Biochemist: The target is the recombination enhancement function domain protein from Enterobacteriaceae.

Target sequence: MSASTKNHLNVQYLPFPKRSPPTTEERRIANALGALPCIACYMPGVISNEVSLHHIAGRTAPGCHKKQLPLCRWHHQHAAPAEVREKYPWLVPVHADGVVGSKKEFTLLNKSEMELLADAYEMANIMH

Starting minibinder: PLPPLTEAERRAIVAFLAANRDRLTPDTAEQIKAKYGNRLEVTVYPRRSGGYALTFFENERRQ

The two are predicted to dock like this:
């Protein structure tokens, strides 16, 4: 990524945790996951191919870039229209959008995020 | 009830969408619907990056 010759000693003492850049292996994994459809939709038989990657453990923890879910907009960050949610009551975002969604509601109506991660890894053929 | 798409059929759709992500159009959606005997409902919407994204809903009411 960036050149390693620059002196960056001053960054060692930042008052906040610094985001870890992804390794080459983590980028490969993220690219494979990003090519999948929404993993939460796939389980009940819906193929939604426009996804963004949701960091299960946030962006600062070690290994965080290996724990990303490919989710559609309606499972990631935005409440689907009411008529769509009536037809697909499990279609709630993991990041609450107003009164719709949350990690808890997403997990209750779909699966745990770690179970979905295992499903995504299997589907992308990253691991067994 | 009538069986849904097989897993092999679903994986073929996924592989096709991944390989053709930058070339998807509303016509692509109609071709896929026809190929699978209308066992799918499809929504087409523009991507922020340009082009189109397709969402396929299995027709669960048509068992």
């Amino acid at each position: 990524m960036s050149a390693s010759t620059k002196n960056h000693l001053n960054v060692q003492y930042l008052p906040f945790p610094k985001r870890s850049p992804p390794t080459t292996e983590e980028r490969r994994i993220a690219n494979a996951l990003g090519a999948l459809p929404c993993i939460a939709c796939y389980m009940p038989g819906v193929i939604s191919n426009e996804v963004s990657l949701h960091h299960i453990a946030g962006r600062t923890a070690p290994g965080c870039h290996k724990k990303q879910l490919p989710l559609c907009r309606w499972h990631h960050q935005h409440a689907a229209p009411a008529e769509v949610r009536e037809k697909y009551p499990w279609l709630v975002p993991v990041h609450a959008d107003g009164v719709v969604g949350s990690k808890k509601e997403f997990t209750l109506l779909n699966k745990s995020e770690m179970e979905l991660l295992a499903d995504a890894y299997e589907m992308a053929n990253i691991m067994h | 009830p009538l069986p849904p798409l097989t897993e092999a059929e679903r994986r073929a759709i996924v592989a096709f969408l991944a390989a053709n992500r930058d070339r998807l159009t509303p016509d692509t959606a109609e071709q896929i619907k026809a190929k699978y005997g209308n066992r799918l409902e499809v929504t087409v919407y523009p991507r922020r990056s340009g082009g189109y994204a397709l969402t396929f809903f299995e027709n669960e009411r048509r068992q």

Structural biologist: All the structures and outcomes we discuss are computed predictions, not experimental measurements.

Biochemist: What happens when binder Arg10, in the first helix, is mutated to Val?

Structural biologist: The candidate ranks lower than the starting sequence. Arg10 rests against target Tyr42, whereas with Val the binder cannot be placed reliably. A short, branched side chain probably lacks the reach this position needs.

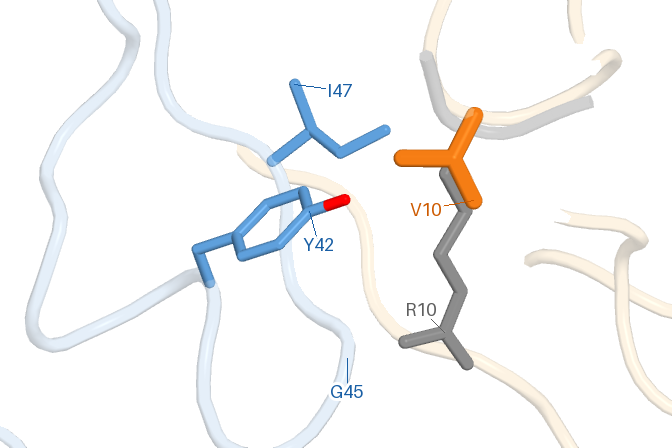
Binder Arg10 to Val, with the old side chain in gray, the new one in orange, and target Tyr42, Gly45 and Ile47 in blue. In every panel, a dashed line is a polar contact in that particular model; a bond that most other predictions lack is treated as absent in the text.

Biochemist: And Phe56 to His, in the binder's second strand?

Structural biologist: It ranks about the same, so the parent sequence stays. Both rings lie against target Ile47, and both residues form a backbone hydrogen bond with it. His seems an adequate stand-in as another flat ring.

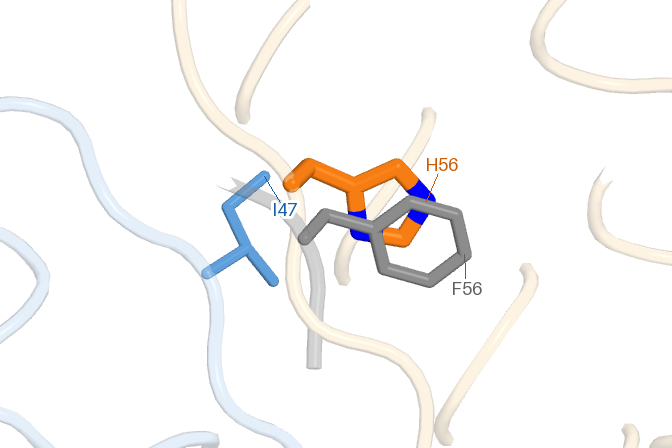
Binder Phe56 to His, beside target Ile47.

Biochemist: What about Arg11 to Leu, in the first helix?

Structural biologist: The calculation has no real preference, and Arg stays. Leu trades contact with target Met123 for target Ile126, while binder Arg47 loses its salt bridge to target Glu50. These changes may be minor, or may offset one another.

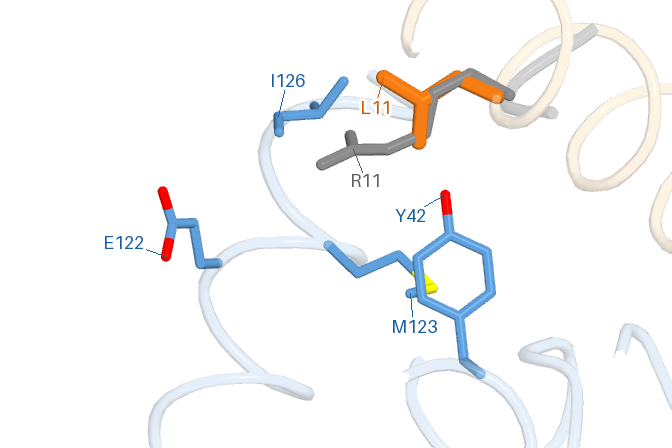
Binder Arg11 to Leu, with target Tyr42, Glu122, Met123 and Ile126.

Biochemist: Further along that helix, how does Ala18 to Arg fare?

Structural biologist: It scores level with the parent sequence and is not kept. Ala only grazes target Ala35, while Arg leans on it and hydrogen-bonds to its backbone. The cost of ordering a long, flexible side chain may cancel that gain.

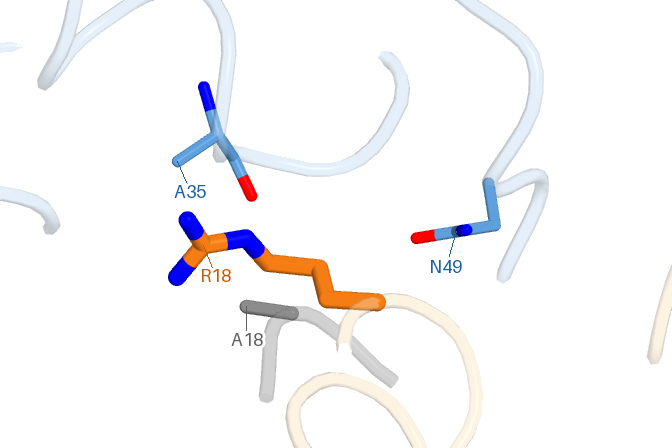
Binder Ala18 to Arg, near target Ala35 and Asn49.

Biochemist: What does Tyr45 to Glu do in the binder's first strand?

Structural biologist: It is expected to enhance affinity, and this candidate becomes the parent sequence. Tyr makes only glancing contact with target Ser48, Glu50 and Arg73. Glu just brushes target Trp74, and binder Phe56 loses its packing against target Ile47, so the contacts offer little explanation. A negative charge may suit the neighborhood of target Arg73.

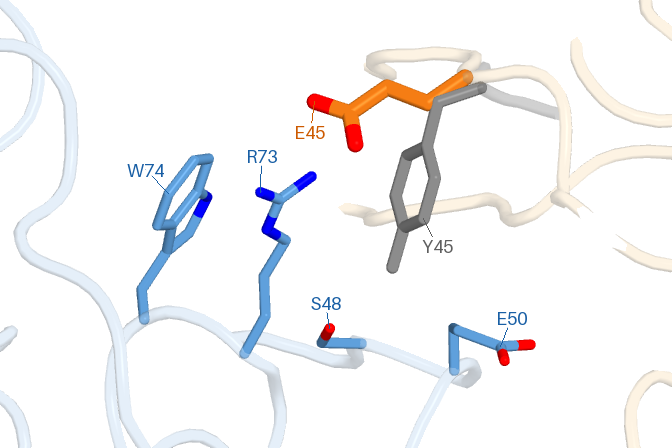
Binder Tyr45 to Glu, with target Ser48, Glu50, Arg73 and Trp74.

Biochemist: Suppose that position changes again, Glu45 to Val?

Structural biologist: That scores below the new parent sequence, so Glu remains. The light touch on target Trp74 gives way to no consistent contact, and binder Arg21 loses its salt bridge to target Glu50. Val may be too short to reach the target, and it has no charge to attract it.

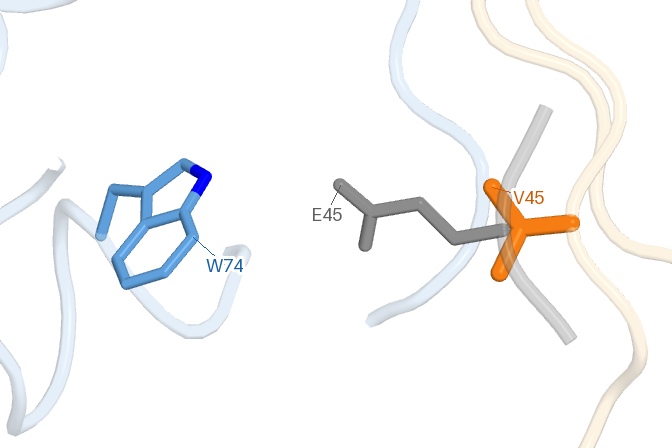
Binder Glu45 to Val, beside target Trp74.

Biochemist: How about Phe56 to Arg, in the second strand?

Structural biologist: The calculation strongly disfavors it. Phe56 pairs its backbone with target Ile47, but the Arg candidate has no dependable binding arrangement. Since His is tolerated, I suspect that a compact ring supports this strand pairing and a long, charged chain disrupts it.

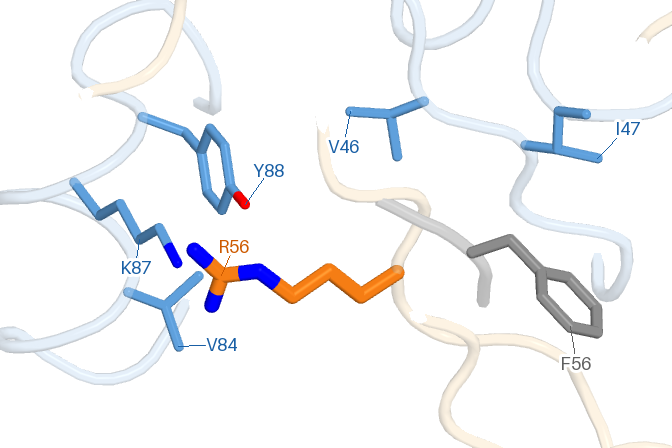
Binder Phe56 to Arg, overlaid on the parent sequence's pose, with target Val46, Ile47, Val84, Lys87 and Tyr88.

Biochemist: And Glu41 to Phe, in the first strand?

Structural biologist: This mutation is expected to hurt and is left behind. Neither residue holds a lasting contact with the target, and the salt bridge from binder Arg21 to target Glu50 disappears. The cause is unclear, though a hydrophobic ring with no partner may be a liability.

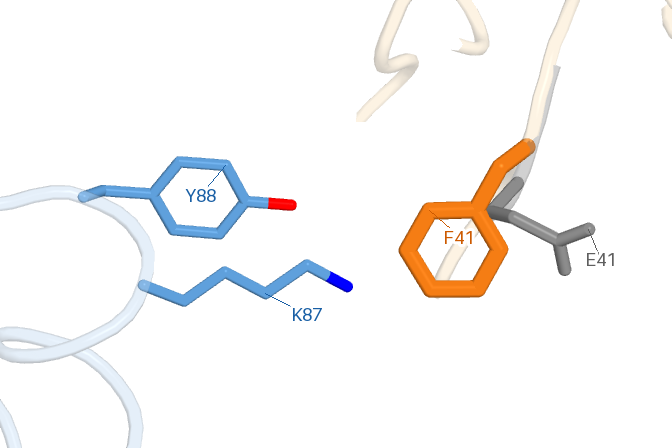
Binder Glu41 to Phe, with target Lys87 and Tyr88.

Biochemist: Back in the first helix, what comes of Arg10 to Glu?

Structural biologist: It ranks far lower. Where Arg lies against target Tyr42, Glu leaves the binder without a trustworthy placement. Together with the Val result, this suggests a need for Arg's length, its positive charge, or both.

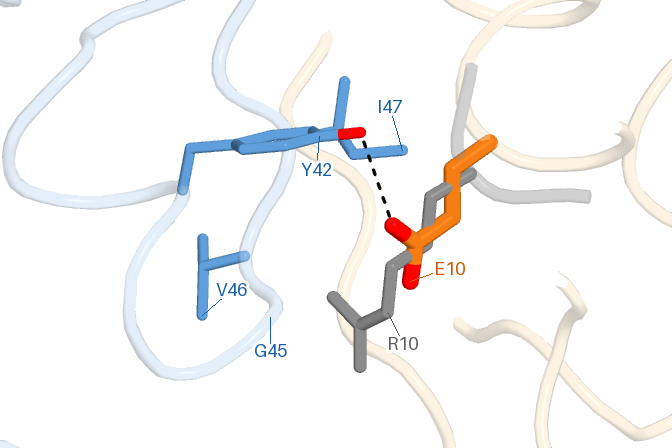
Binder Arg10 to Glu, with target Tyr42, Gly45, Val46 and Ile47.

Biochemist: How does Ala18 to Phe compare?

Structural biologist: It is essentially a tie, so Ala stays. Phe makes fuller contact with target Ala35, while binder Arg21 loses its salt bridge to target Glu50. As with Arg at this position, extra contact brings no net advantage.

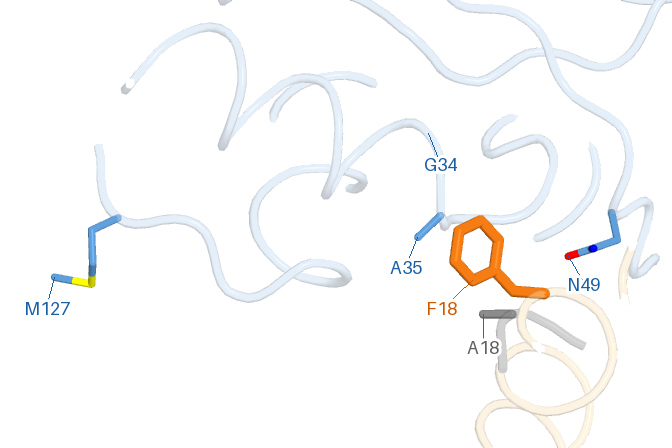
Binder Ala18 to Phe, with target Gly34, Ala35, Asn49 and Met127.

Biochemist: What about Thr43 to Ile, in the first strand?

Structural biologist: The calculation favors it, and it joins Glu45 in the parent sequence. Thr has no persistent target contact, whereas Ile settles against target Trp74. Ile keeps the branched shape that suits a strand and adds nonpolar surface, which probably complements the indole ring. The bridge from binder Arg21 to target Glu50 is lost here too, so it appears dispensable.

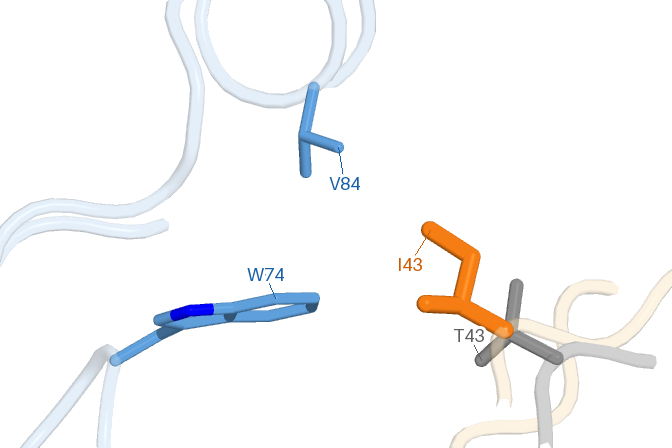
Binder Thr43 to Ile, with target Trp74 and Val84.

Biochemist: On that background, what does Ala18 to Leu do?

Structural biologist: It scores below the parent sequence and is dropped. Leu presses on target Ala35, which Ala only skims. Binder Phe57 gains contact with target Val84, and binder Glu58 gains packing and a backbone hydrogen bond with target Gly45. However, binder Arg10 loses contact with target Ile47, and binder Thr55 with target Ser48. The binder may shift unfavorably, but size alone cannot explain it, since Arg and Phe are tolerated in earlier backgrounds.

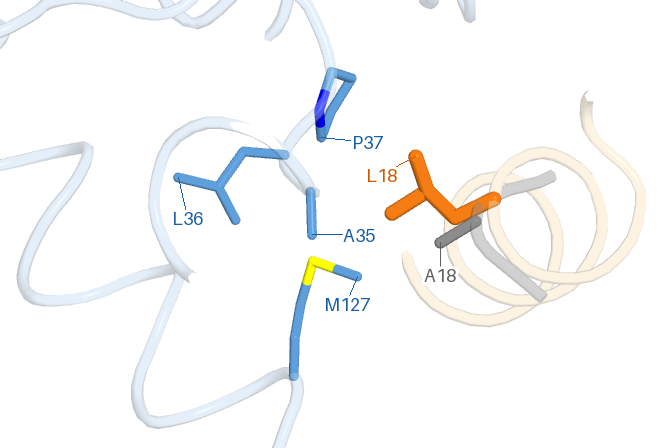
Binder Ala18 to Leu, with target Ala35, Leu36, Pro37 and Met127.

Biochemist: And Phe57 to Leu, in the second strand?

Structural biologist: That is expected to reduce affinity sharply, so Phe is retained. Both side chains meet target Val46 and Tyr88, although a salt bridge that the parent sequence now makes between binder Glu45 and target Arg73 is lost. The contacts hardly account for so large a drop. Perhaps the broad aromatic face fits against target Tyr88 in a way Leu cannot.

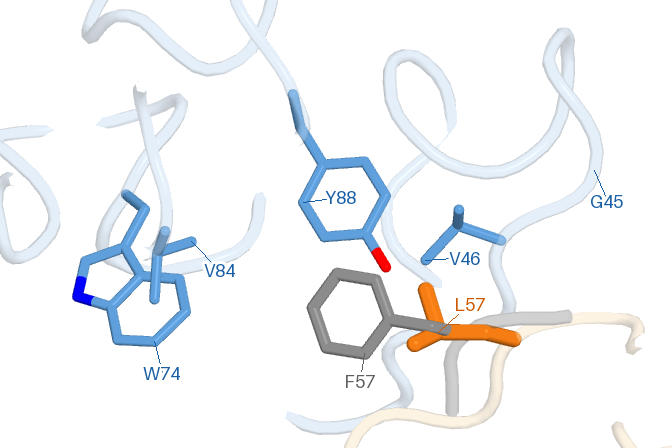
Binder Phe57 to Leu, with target Gly45, Val46, Trp74, Val84 and Tyr88.

Biochemist: What happens with Glu60 to Tyr, in the loop after that strand?

Structural biologist: The candidate ranks lower, and Glu stays. Glu has a marginal contact with target Lys87, while Tyr finds no stable partner. Binder Glu58 gains a backbone hydrogen bond to target Gly45, but losing a negative charge near that lysine may matter more.

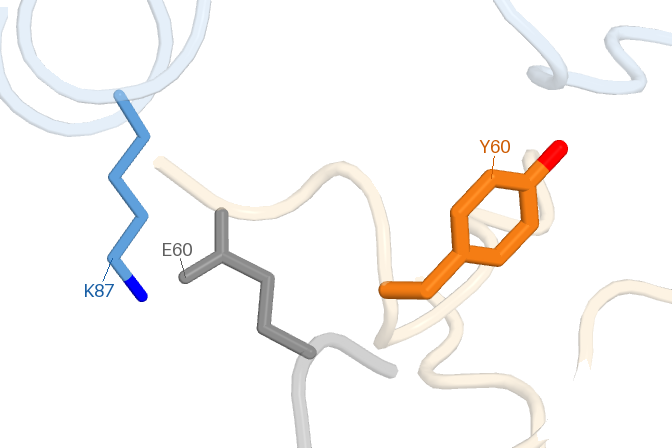
Binder Glu60 to Tyr, near target Lys87.

Biochemist: How does Thr55 to Ile fare, in the second strand?

Structural biologist: The ranking hardly moves, and the mutation is not carried forward. Either residue sits against target Ser48 and Trp74, suggesting that their shared branched shape matters more here than the hydroxyl.

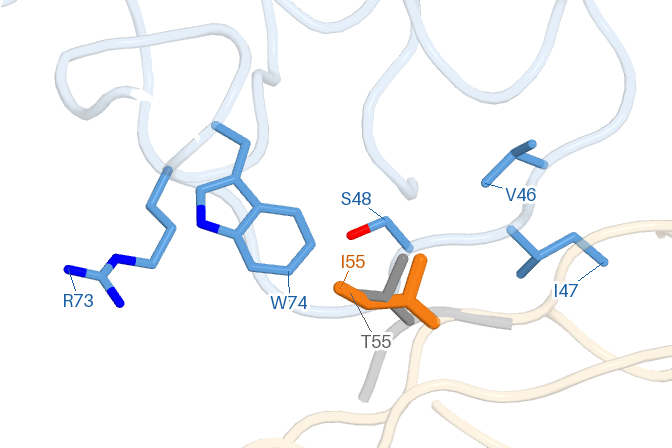
Binder Thr55 to Ile, with target Val46, Ile47, Ser48, Arg73 and Trp74.

Biochemist: And next door, Leu54 to Phe?

Structural biologist: This candidate scores above the parent sequence and replaces it. Both residues make the same backbone hydrogen bonds with target Asn49. Elsewhere, binder Glu41 gains a salt bridge to target Lys87, while binder Glu45 loses its bridge to target Arg73 and binder Thr55 loses contact with target Ser48. The ring adds no target contact itself, so its effect may be indirect, perhaps through the binder's own packing.

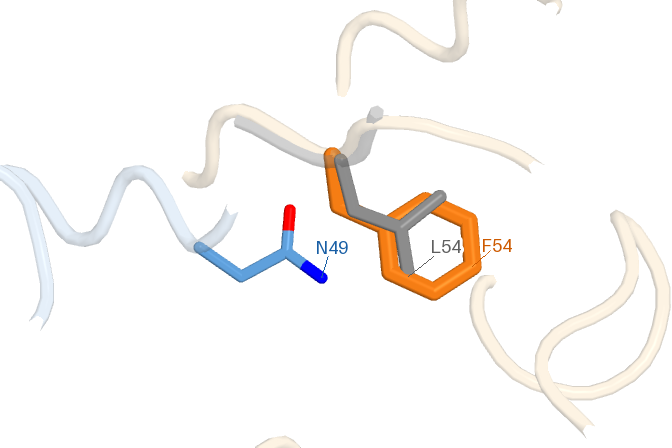
Binder Leu54 to Phe, beside target Asn49.

Biochemist: What about Glu45 to Leu in the first strand together with Glu58 to Arg in the second?

Structural biologist: The pair is expected to help, and both are kept. Glu45 by now rests on target Trp74, and Leu covers both that ring and target Arg73. Binder Glu58 lightly touches target Gly45 and Tyr88, while Arg grazes only Tyr88.

Elsewhere, binder Pro46 gains a backbone hydrogen bond to target Arg73, binder Thr55 hydrogen-bonds to target Ser48, and binder Arg10 reaches target Gly45. In exchange, binder Val14 leaves target Tyr42, binder Thr55 leaves target Trp74, and binder Arg47 loses its salt bridge to target Glu50. Leu may offer nonpolar reach that Val lacks, with a better fit than Tyr, but neither mutation can be credited alone.

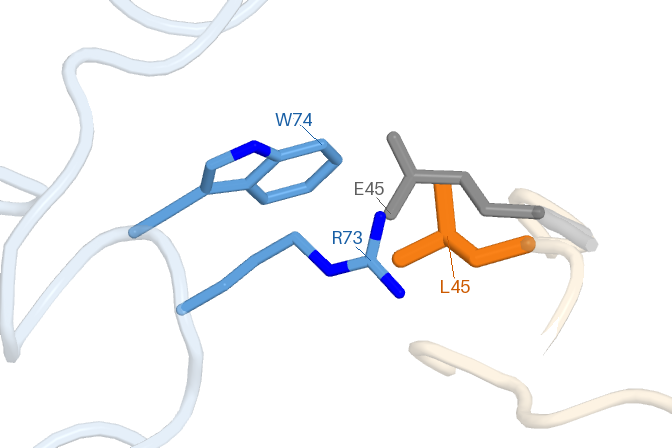
Binder Glu45 to Leu, with target Arg73 and Trp74.

Biochemist: Which candidate ranks highest overall?

Structural biologist: That one, which scores far above the start and has a confidently predicted interface. Relative to the start, it carries Thr43 to Ile, Tyr45 to Leu, Leu54 to Phe and Glu58 to Arg.

Its sequence is: PLPPLTEAERRAIVAFLAANRDRLTPDTAEQIKAKYGNRLEVIVLPRRSGGYAFTFFRNERRQ

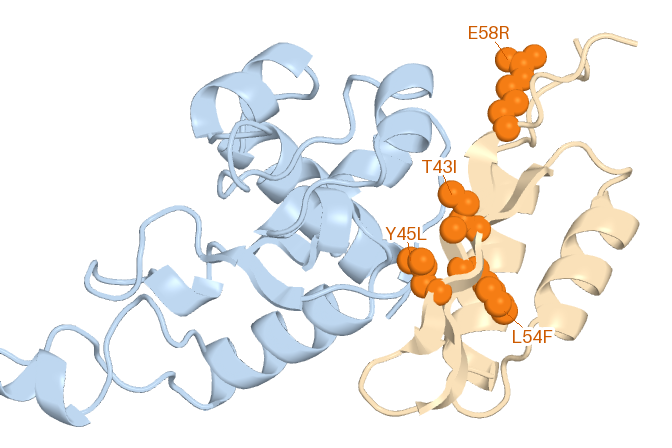
The whole final complex, with the target in pale blue, the binder in pale orange, and side chains that differ from the start as orange spheres.

Biochemist: So what does this target want from a binder?

Structural biologist: The predictions favor a strand that pairs with the target's backbone, through binder Phe54 at target Asn49 and binder Phe56 at target Ile47. They prefer Phe over Leu at binder position 54, accept Thr or Ile at 55, and accept Phe or His at 56. Binder Phe57 is strongly preferred over Leu, and lies against target Val46, Tyr88 and Leu91.

In the neighboring strand, they favor nonpolar cover for target Trp74, from binder Ile43 and possibly Leu45, which is assessed only alongside Arg58. In the helix, they favor keeping binder Arg10 against target Tyr42, Gly45 and Ile47. Binder Glu7, Ile13, Val14 and Leu17 also line the interface, though no candidate varies them.

The binder substitutions most disfavored are Glu at 10, Arg at 56 and Leu at 57. Val at 10 or 45, Phe at 41 and Tyr at 60 also rank lower, and the larger side chains tried at 18 bring no predicted benefit despite their added contact.